Q: The target is a PPOX class F420-dependent enzyme from Actinomycetes.

Target sequence: MTEIQSRPPLELLAALDAHTTLTLAYTDEDGPQACAVLYAPAEESAPALVFVTSATTRHGRALRDGETRVAFTAQRDHQDWVSLSGIQGRGVCRRLEGAERQAAWQSFRTRFPYVEQTEQLRQAMEREDLWELRPDWLRLVDNGQGFGHKTEWPPVGA

Starting binder: SKNLTREEKEERAVEKFLKFMRAYEDGLITNAAAQDLLDALEDASAGKGDPLDNILKALEEFERQQ

Structure prediction before any mutation:
Amino acid sequence: MTEIQSRPPLELLAALDAHTTLTLAYTDEDGPQACAVLYAPAEESAPALVFVTSATTRHGRALRDGETRVAFTAQRDHQDWVSLSGIQGRGVCRRLEGAERQAAWQSFRTRFPYVEQTEQLRQAMEREDLWELRPDWLRLVDNGQGFGHKTEWPPVGA
Amino acid sequence: SKNLTREEKEERAVEKFLKFMRAYEDGLITNAAAQDLLDALEDASAGKGDPLDNILKALEEFERQQ
Repeated sequence: MTEIQSRPPLELLAALDAHTTLTLAYTDEDGPQACAVLYAPAEESAPALVFVTSATTRHGRALRDGETRVAFTAQRDHQDWVSLSGIQGRGVCRRLEGAERQAAWQSFRTRFPYVEQTEQLRQAMEREDLWELRPDWLRLVDNGQGFGHKTEWPPVGA
Repeated sequence: SKNLTREEKEERAVEKFLKFMRAYEDGLITNAAAQDLLDALEDASAGKGDPLDNILKALEEFERQQ
């Protein structure tokens, strides 16, 4: 029996923590689509990511029902060339309800604490829908460890 | 410059933040601009002075730059 590794290495988790935005790639009836969202790591279900958006957006409608395969990239702009880094991933996206939704909101407000600085903003954000993106593959590219250095999870060949 | 009530400041902050989120999701705001705003909001909420005033100032500055 081979033990299944259920968490990425700390380096990849740190990379997911280092960003606040991602570009999401998904598919709807018109083919491949992409959009941007704000995201936070799910504090108690790493390596899952959570994002807040409206179910009335194109991506919200496309991802509303069931579980959907998606991909993403996250990186900061204006990086120094010798230390460029970014993370890519793919996994399953689903809308959250009930207790899972409440836990996702806690993770989101940890990343973006100012969404609780006013009661009105807190209420407005809490009326939005929340999604989970659960990666089953991640790749970090990090020039700071040597130009083109890559780390994958699961590891290549595993 | 404006003598807004706290409730009016909150309403403005909500409107501006939600407008930002939708515009970013629609591809109208670059990643650099969005990330700069998010960094500024974090600094504003952690900085000296009233967090609401600081947050609203950051959102207003972002709008002027767009």

A: Every structure and binding outcome here is a computed prediction, not a measurement.

Q: What is the expected binding outcome of p.Asn31Trp with p.Leu38Thr?

A: Probably much weaker binding. Binder Leu38 packs against target Leu38 and Phe112, while binder Asn31 only grazes the surface. The variant has no reliable placement, so its contacts are unknown. Threonine may cover the hydrophobic patch poorly, or tryptophan may be too bulky.

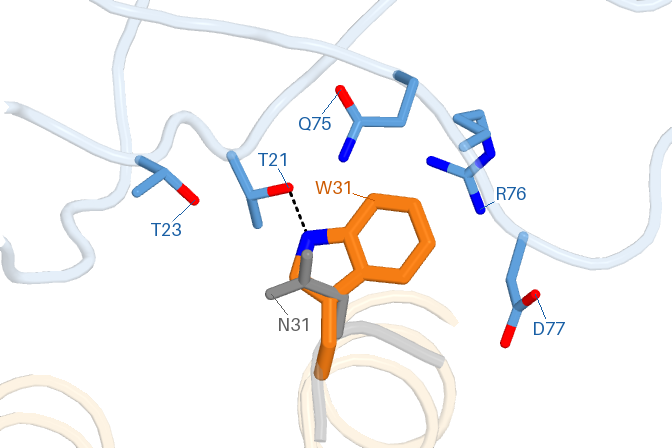
Binder p.Asn31Trp near target Thr21, Thr23 and Asp77, with the old side chain gray, the new one orange and target residues blue. In every panel, a dashed line is a polar contact in that particular model; some don't hold up in repeat predictions, and the text doesn't count them.

Q: A colleague thinks p.Glu10Leu with p.Leu41Ala binds more poorly than the parent, the best design so far. Is that true?

A: Yes, as predicted. Binder Leu10 keeps glutamate's contact with target Thr118 but trades Gln120 for Glu116. Binder Ala41 still reaches target Tyr114, with less side chain to bury. Binder Phe17 moves from target Leu121 and Met125 to Leu38 and Phe112, suggesting disturbed hydrophobic packing.

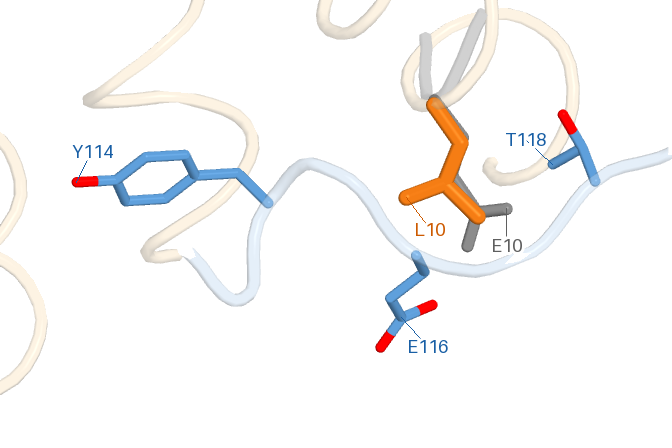
Binder p.Glu10Leu near target Glu116 and Thr118, with the old binder laid onto the new pose.

Q: How would you describe the impact of p.Asn3Lys, p.Glu7Ala, p.Asn31Asp and p.Ala32Asp?

A: Negative, according to the prediction. Binder positions 3 and 7 make little or no contact either way. Binder Asp32 adds a hydrogen bond to target His78, but Asp31 puts negative charge beside target Asp77, and binder Gln35 loses its bond to that residue's backbone. Repulsion plausibly outweighs the gain.

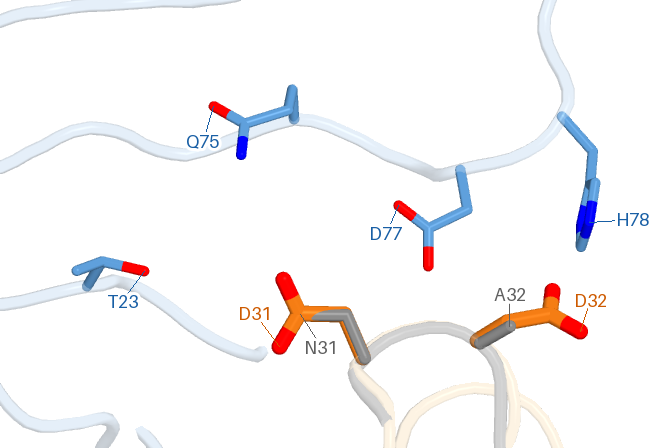
Binder p.Ala32Asp and p.Asn31Asp near target Asp77 and His78.

Q: What is expected of p.Glu25Leu with p.Leu38Met?

A: Probably greatly diminished binding. Binder Glu25 hydrogen-bonds to target Thr53 and packs against His59; leucine merely rests on Thr53. Binder residue 38 leaves target Leu38 and Phe112 for Thr20. The whole binder shifts, perhaps because two anchors change together.

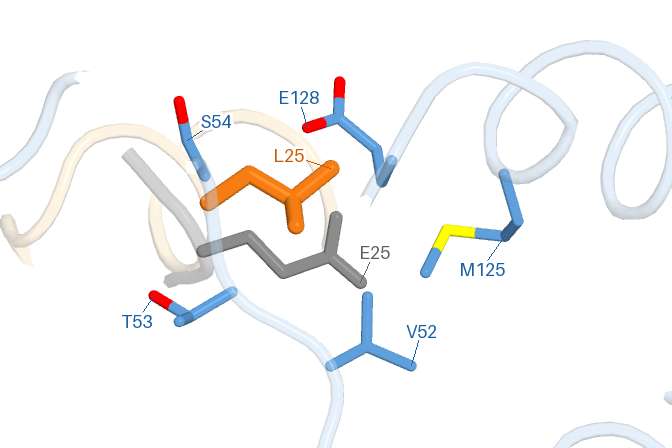
Binder p.Glu25Leu near target Val52 and Thr53, with the old binder laid onto the new pose.

Q: Does the variant with p.Glu7Asp, p.Glu11Lys and p.Ser45Met bind more poorly, as my colleague thinks?

A: No, it is predicted to bind more strongly and becomes the parent. Binder Asp7 hydrogen-bonds to target Gln120, which Glu7 only brushed and position 11 still only brushes. Binder Met45 keeps serine's contacts with target Tyr114 and Gln117 and adds Pro113, while binder Leu38 gains Tyr114. The new bond and fuller nonpolar cover may both help.

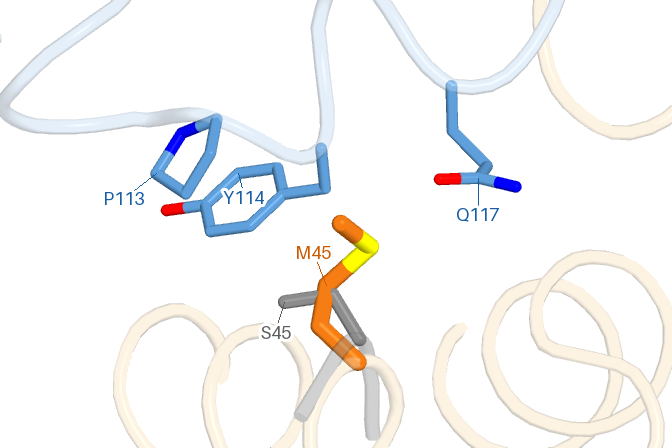
Binder p.Ser45Met near target Pro113, Tyr114 and Gln117.

Q: What impact do p.Tyr24Leu, p.Glu25Gln, p.Leu38Pro and p.Gly47Ala have?

A: A strongly negative one is predicted. Binder Leu24 keeps tyrosine's packing but loses its hydrogen bond to target Thr21. Binder Gln25 retains glutamate's contacts, and position 47 stays out of contact. The likeliest cause is binder Pro38, which largely gives up leucine's packing on target Leu38, Phe112 and Tyr114 and may distort the second helix.

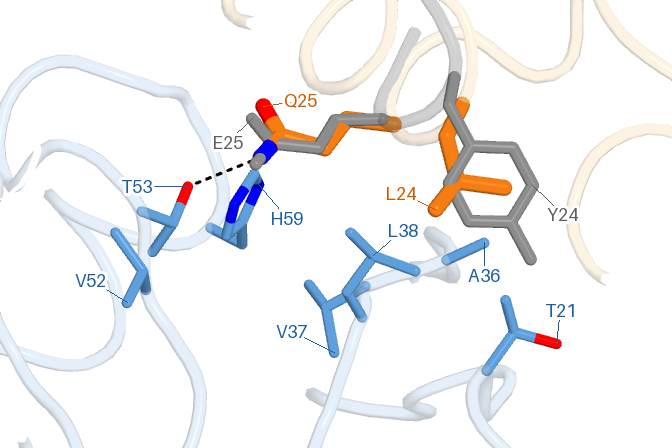
Binder p.Tyr24Leu and p.Glu25Gln near target Thr21, Leu38, Thr53 and His59.

Q: What is the expected outcome of p.Tyr24Leu with p.Asn31His?

A: Probably improved binding, and both mutations carry forward. Binder Leu24 still packs on target Ala36, Val37 and Leu38 but releases Thr21. Where asparagine hardly made contact, binder His31 hydrogen-bonds to target Thr21 and Thr23 and packs against Leu22. Histidine suits these hydroxyl groups, and the smaller leucine may make room for it.

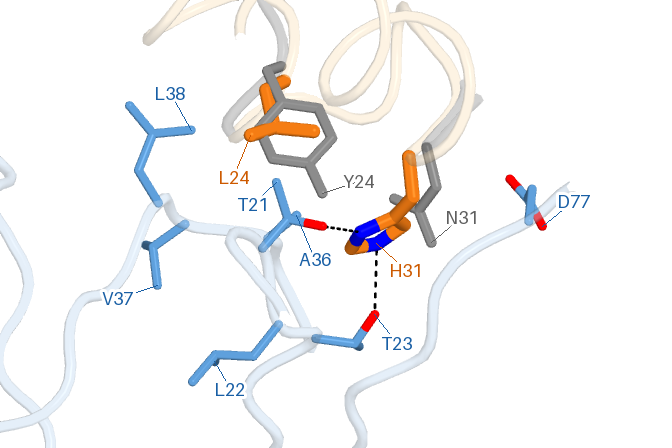
Binder p.Tyr24Leu and p.Asn31His near target Thr21, Thr23, Ala36 and Leu38.

Q: My colleague expects poorer binding from p.Ala33Ser, p.Gln35Ala and p.Leu38Pro. Do you agree?

A: Yes, the predicted loss is large. Binder position 33 stays out of contact. Binder Ala35 gives up glutamine's hydrogen bonds to target Thr21 and the Gln75 backbone, and binder Asp39 loses its salt bridge to target Arg76. Of leucine's three partners, binder Pro38 keeps only target Phe112, so proline is again a suspect.

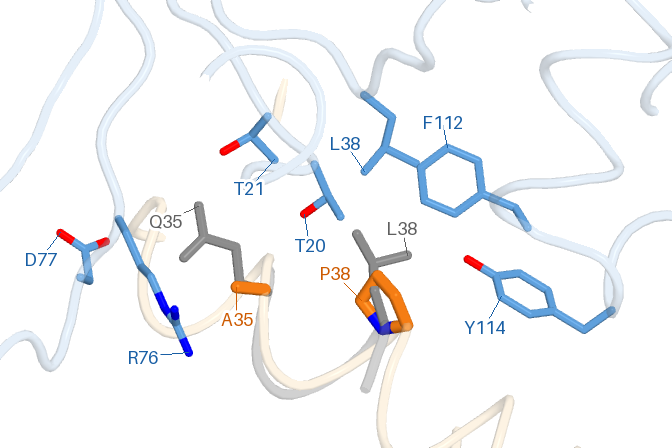
Binder p.Leu38Pro and p.Gln35Ala near target Thr21, Leu38, Arg76 and Phe112.

Q: How would you describe the impact of p.Ala13Ile, p.Gln35Ala, p.Glu42Arg and p.Leu52Val?

A: Positive, in the prediction, giving a new parent. Binder Ala35 again forfeits glutamine's hydrogen bonds, so those appear dispensable here. Binder Arg42, a long hydrogen-bond donor, reaches the backbone of target Arg111, whereas glutamate only skimmed Tyr114. Binder Ile13 edges toward target Thr118 and Leu121, and binder Val52 keeps leucine's contact with Thr118. No single mutation can take the credit.

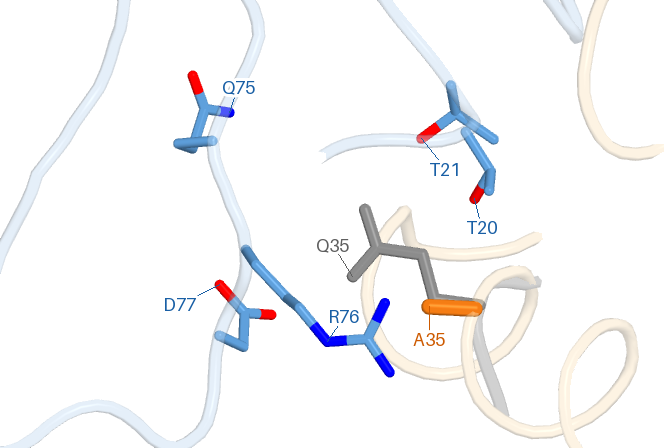
Binder p.Gln35Ala near target Thr20, Thr21, Gln75 and Arg76.

Q: What is expected of p.Lys11Ser with p.Glu25Leu?

A: Probably diminished binding. Binder position 11 remains peripheral. Binder Leu25 packs on target Cys35 and His59 but cannot hydrogen-bond to Thr53. Binder Arg22 also loses its salt bridge to target Glu128, and binder Val14 leaves target Ala124, suggesting that Glu25 helps seat the first helix.

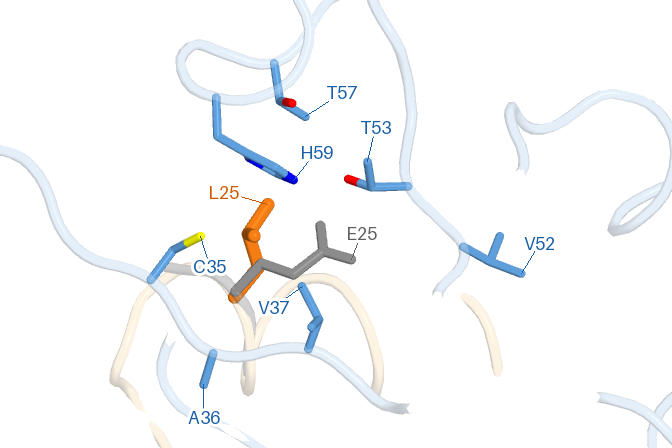
Binder p.Glu25Leu near target Cys35, Thr53 and His59.

Q: Is my colleague right that p.Leu24Tyr, p.Ala35Gln, p.Leu38Met and p.Met45Glu weaken binding?

A: Yes, by the prediction. Binder Tyr24 and Gln35 return to target Thr21, and Gln35 regains its hydrogen bonds, but binder His31 loses that threonine, as though they compete. Binder Met38 loses target Tyr114, and binder Glu45 trades packing on target Pro113 for a hydrogen bond to Gln117. Extra polar contacts need not repay displaced ones.

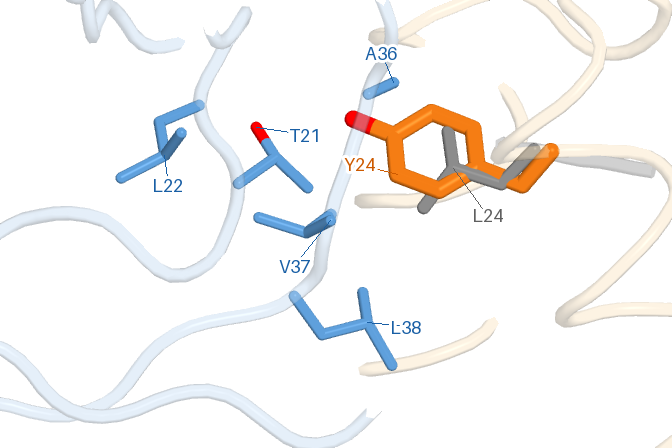
Binder p.Leu24Tyr near target Thr21, Ala36, Val37 and Leu38.

Q: What impact do p.Val14Asn, p.Leu41Gln and p.Met45Tyr have?

A: Most likely a strongly negative one on predicted binding. Binder Asn14 loses target Ala124 and puts an amide against Leu121, while binder Gln41 puts another against target Tyr114. Binder Tyr45 adds target Gln117, but binder Leu38 loses Tyr114 and binder Glu10 loses target Gln120. Burying polar groups on hydrophobic surfaces is a plausible cost.

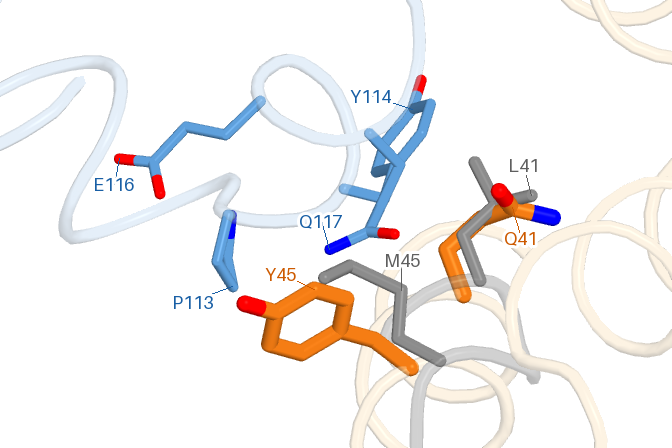
Binder p.Met45Tyr and p.Leu41Gln near target Pro113, Tyr114 and Gln117.

Q: What is the expected outcome of p.Leu18Gly with p.Glu25Leu?

A: Probably weaker binding. Binder Gly18 loses leucine's faint contacts and may loosen the helix. Binder Leu25 again swaps the hydrogen bond to target Thr53 for packing on Cys35. The salt bridge to target Glu128 and packing on Ala124 and Val52 also disappear.

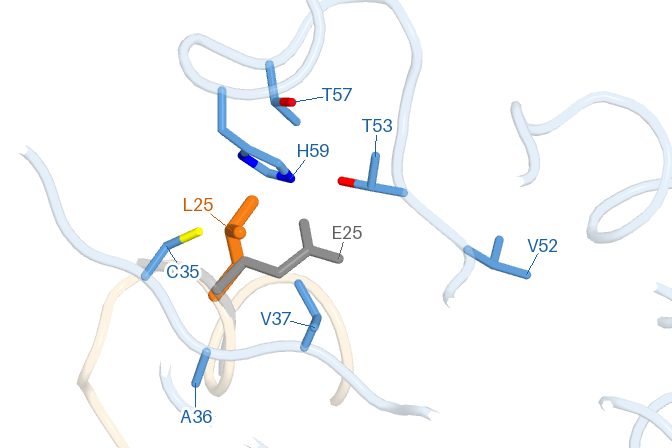
Binder p.Glu25Leu near target Cys35, Val52, Thr53 and His59.

Q: My colleague thinks p.Lys11Leu, p.Arg22Glu and p.Leu38Met give a poorer binder. Is that so?

A: Yes, binding is predicted to weaken. Binder Leu11 remains marginal, and Met38 keeps leucine's partners while adding target Thr20. Reversing the charge at binder position 22 removes the salt bridge to target Glu128, the likeliest cause, though binder Asp7 also loses its bond to target Gln120.

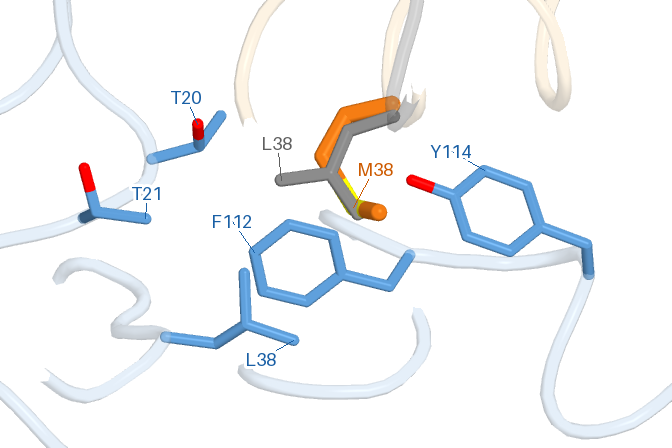
Binder p.Leu38Met near target Thr20, Leu38, Phe112 and Tyr114.

Q: How would you describe the impact of p.Glu10Arg, p.Leu18Tyr, p.Glu25Thr and p.Ala32Lys?

A: Strongly negative, as modelled. Binder Arg10 loses the hydrogen bond to the backbone of target Gln120, and binder Thr25 abandons target Thr53 and His59 for the Ala36 backbone. Binder Lys32 packs on target Asp77 as alanine does. Binder Tyr18 gains hydrogen bonds to target Ala124 and Glu128, but may displace binder Arg22, whose salt bridge vanishes.

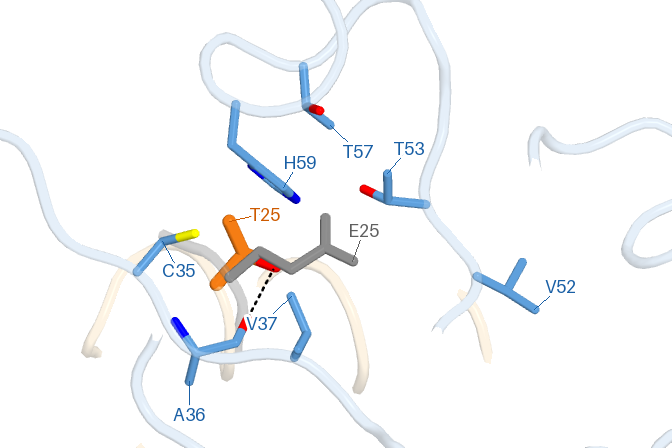
Binder p.Glu25Thr near target Ala36, Thr53 and His59.

Q: What is expected of p.Asp39Asn with p.Met45Ile?

A: Probably unchanged binding, so the parent stays. Binder position 39 has no lasting contact before or after. Binder Ile45 covers target Pro113 and Tyr114 as methionine does and adds Gln117, suggesting that either aliphatic side chain serves.

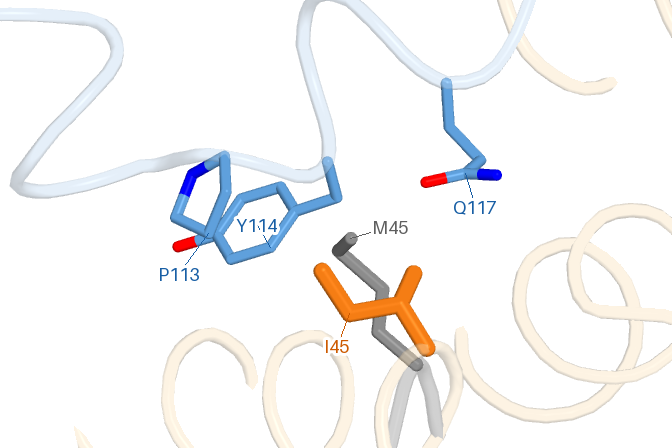
Binder p.Met45Ile near target Pro113, Tyr114 and Gln117.

Q: Which design is best overall?

A: The current parent, carrying p.Glu7Asp, p.Glu11Lys, p.Ala13Ile, p.Tyr24Leu, p.Asn31His, p.Gln35Ala, p.Glu42Arg, p.Ser45Met and p.Leu52Val. It is predicted to bind far better than the starting binder, with a confidently modelled interface.

Final binder: SKNLTRDEKEKRIVEKFLKFMRALEDGLITHAAAADLLDALRDAMAGKGDPVDNILKALEEFERQQ

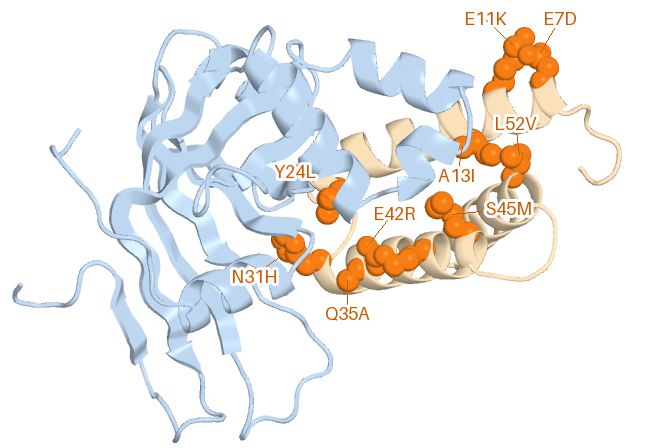
The final complex, with the target pale blue, the binder pale orange and side chains that differ from the start as orange spheres.

Q: What does this target want from a binder?

A: The predictions favor a hydrophobic center, although mutations always come in groups, so individual preferences are inferences. Binder Val14, Phe17 and Met21 together cover target Leu121, Ala124 and Met125. Binder Phe20, Leu24, Leu38 and Leu41 cover target Ala36, Leu38, Phe112 and Tyr114, with methionine or isoleucine at binder position 45 against target Pro113.

Around that center, they favor matched polar partners: binder Asp7 and Glu10 for target Gln120, binder Arg22 for target Glu128, binder Glu25 for target Thr53, binder His31 for target Thr21 and Thr23, and binder Arg42 for the target Arg111 backbone.

They disfavor replacing binder Leu38, especially with proline, or Glu25, as well as polar residues at binder positions 14 and 41, negative charge beside target Asp77 or Glu128, and side chains that compete with binder His31 for target Thr21.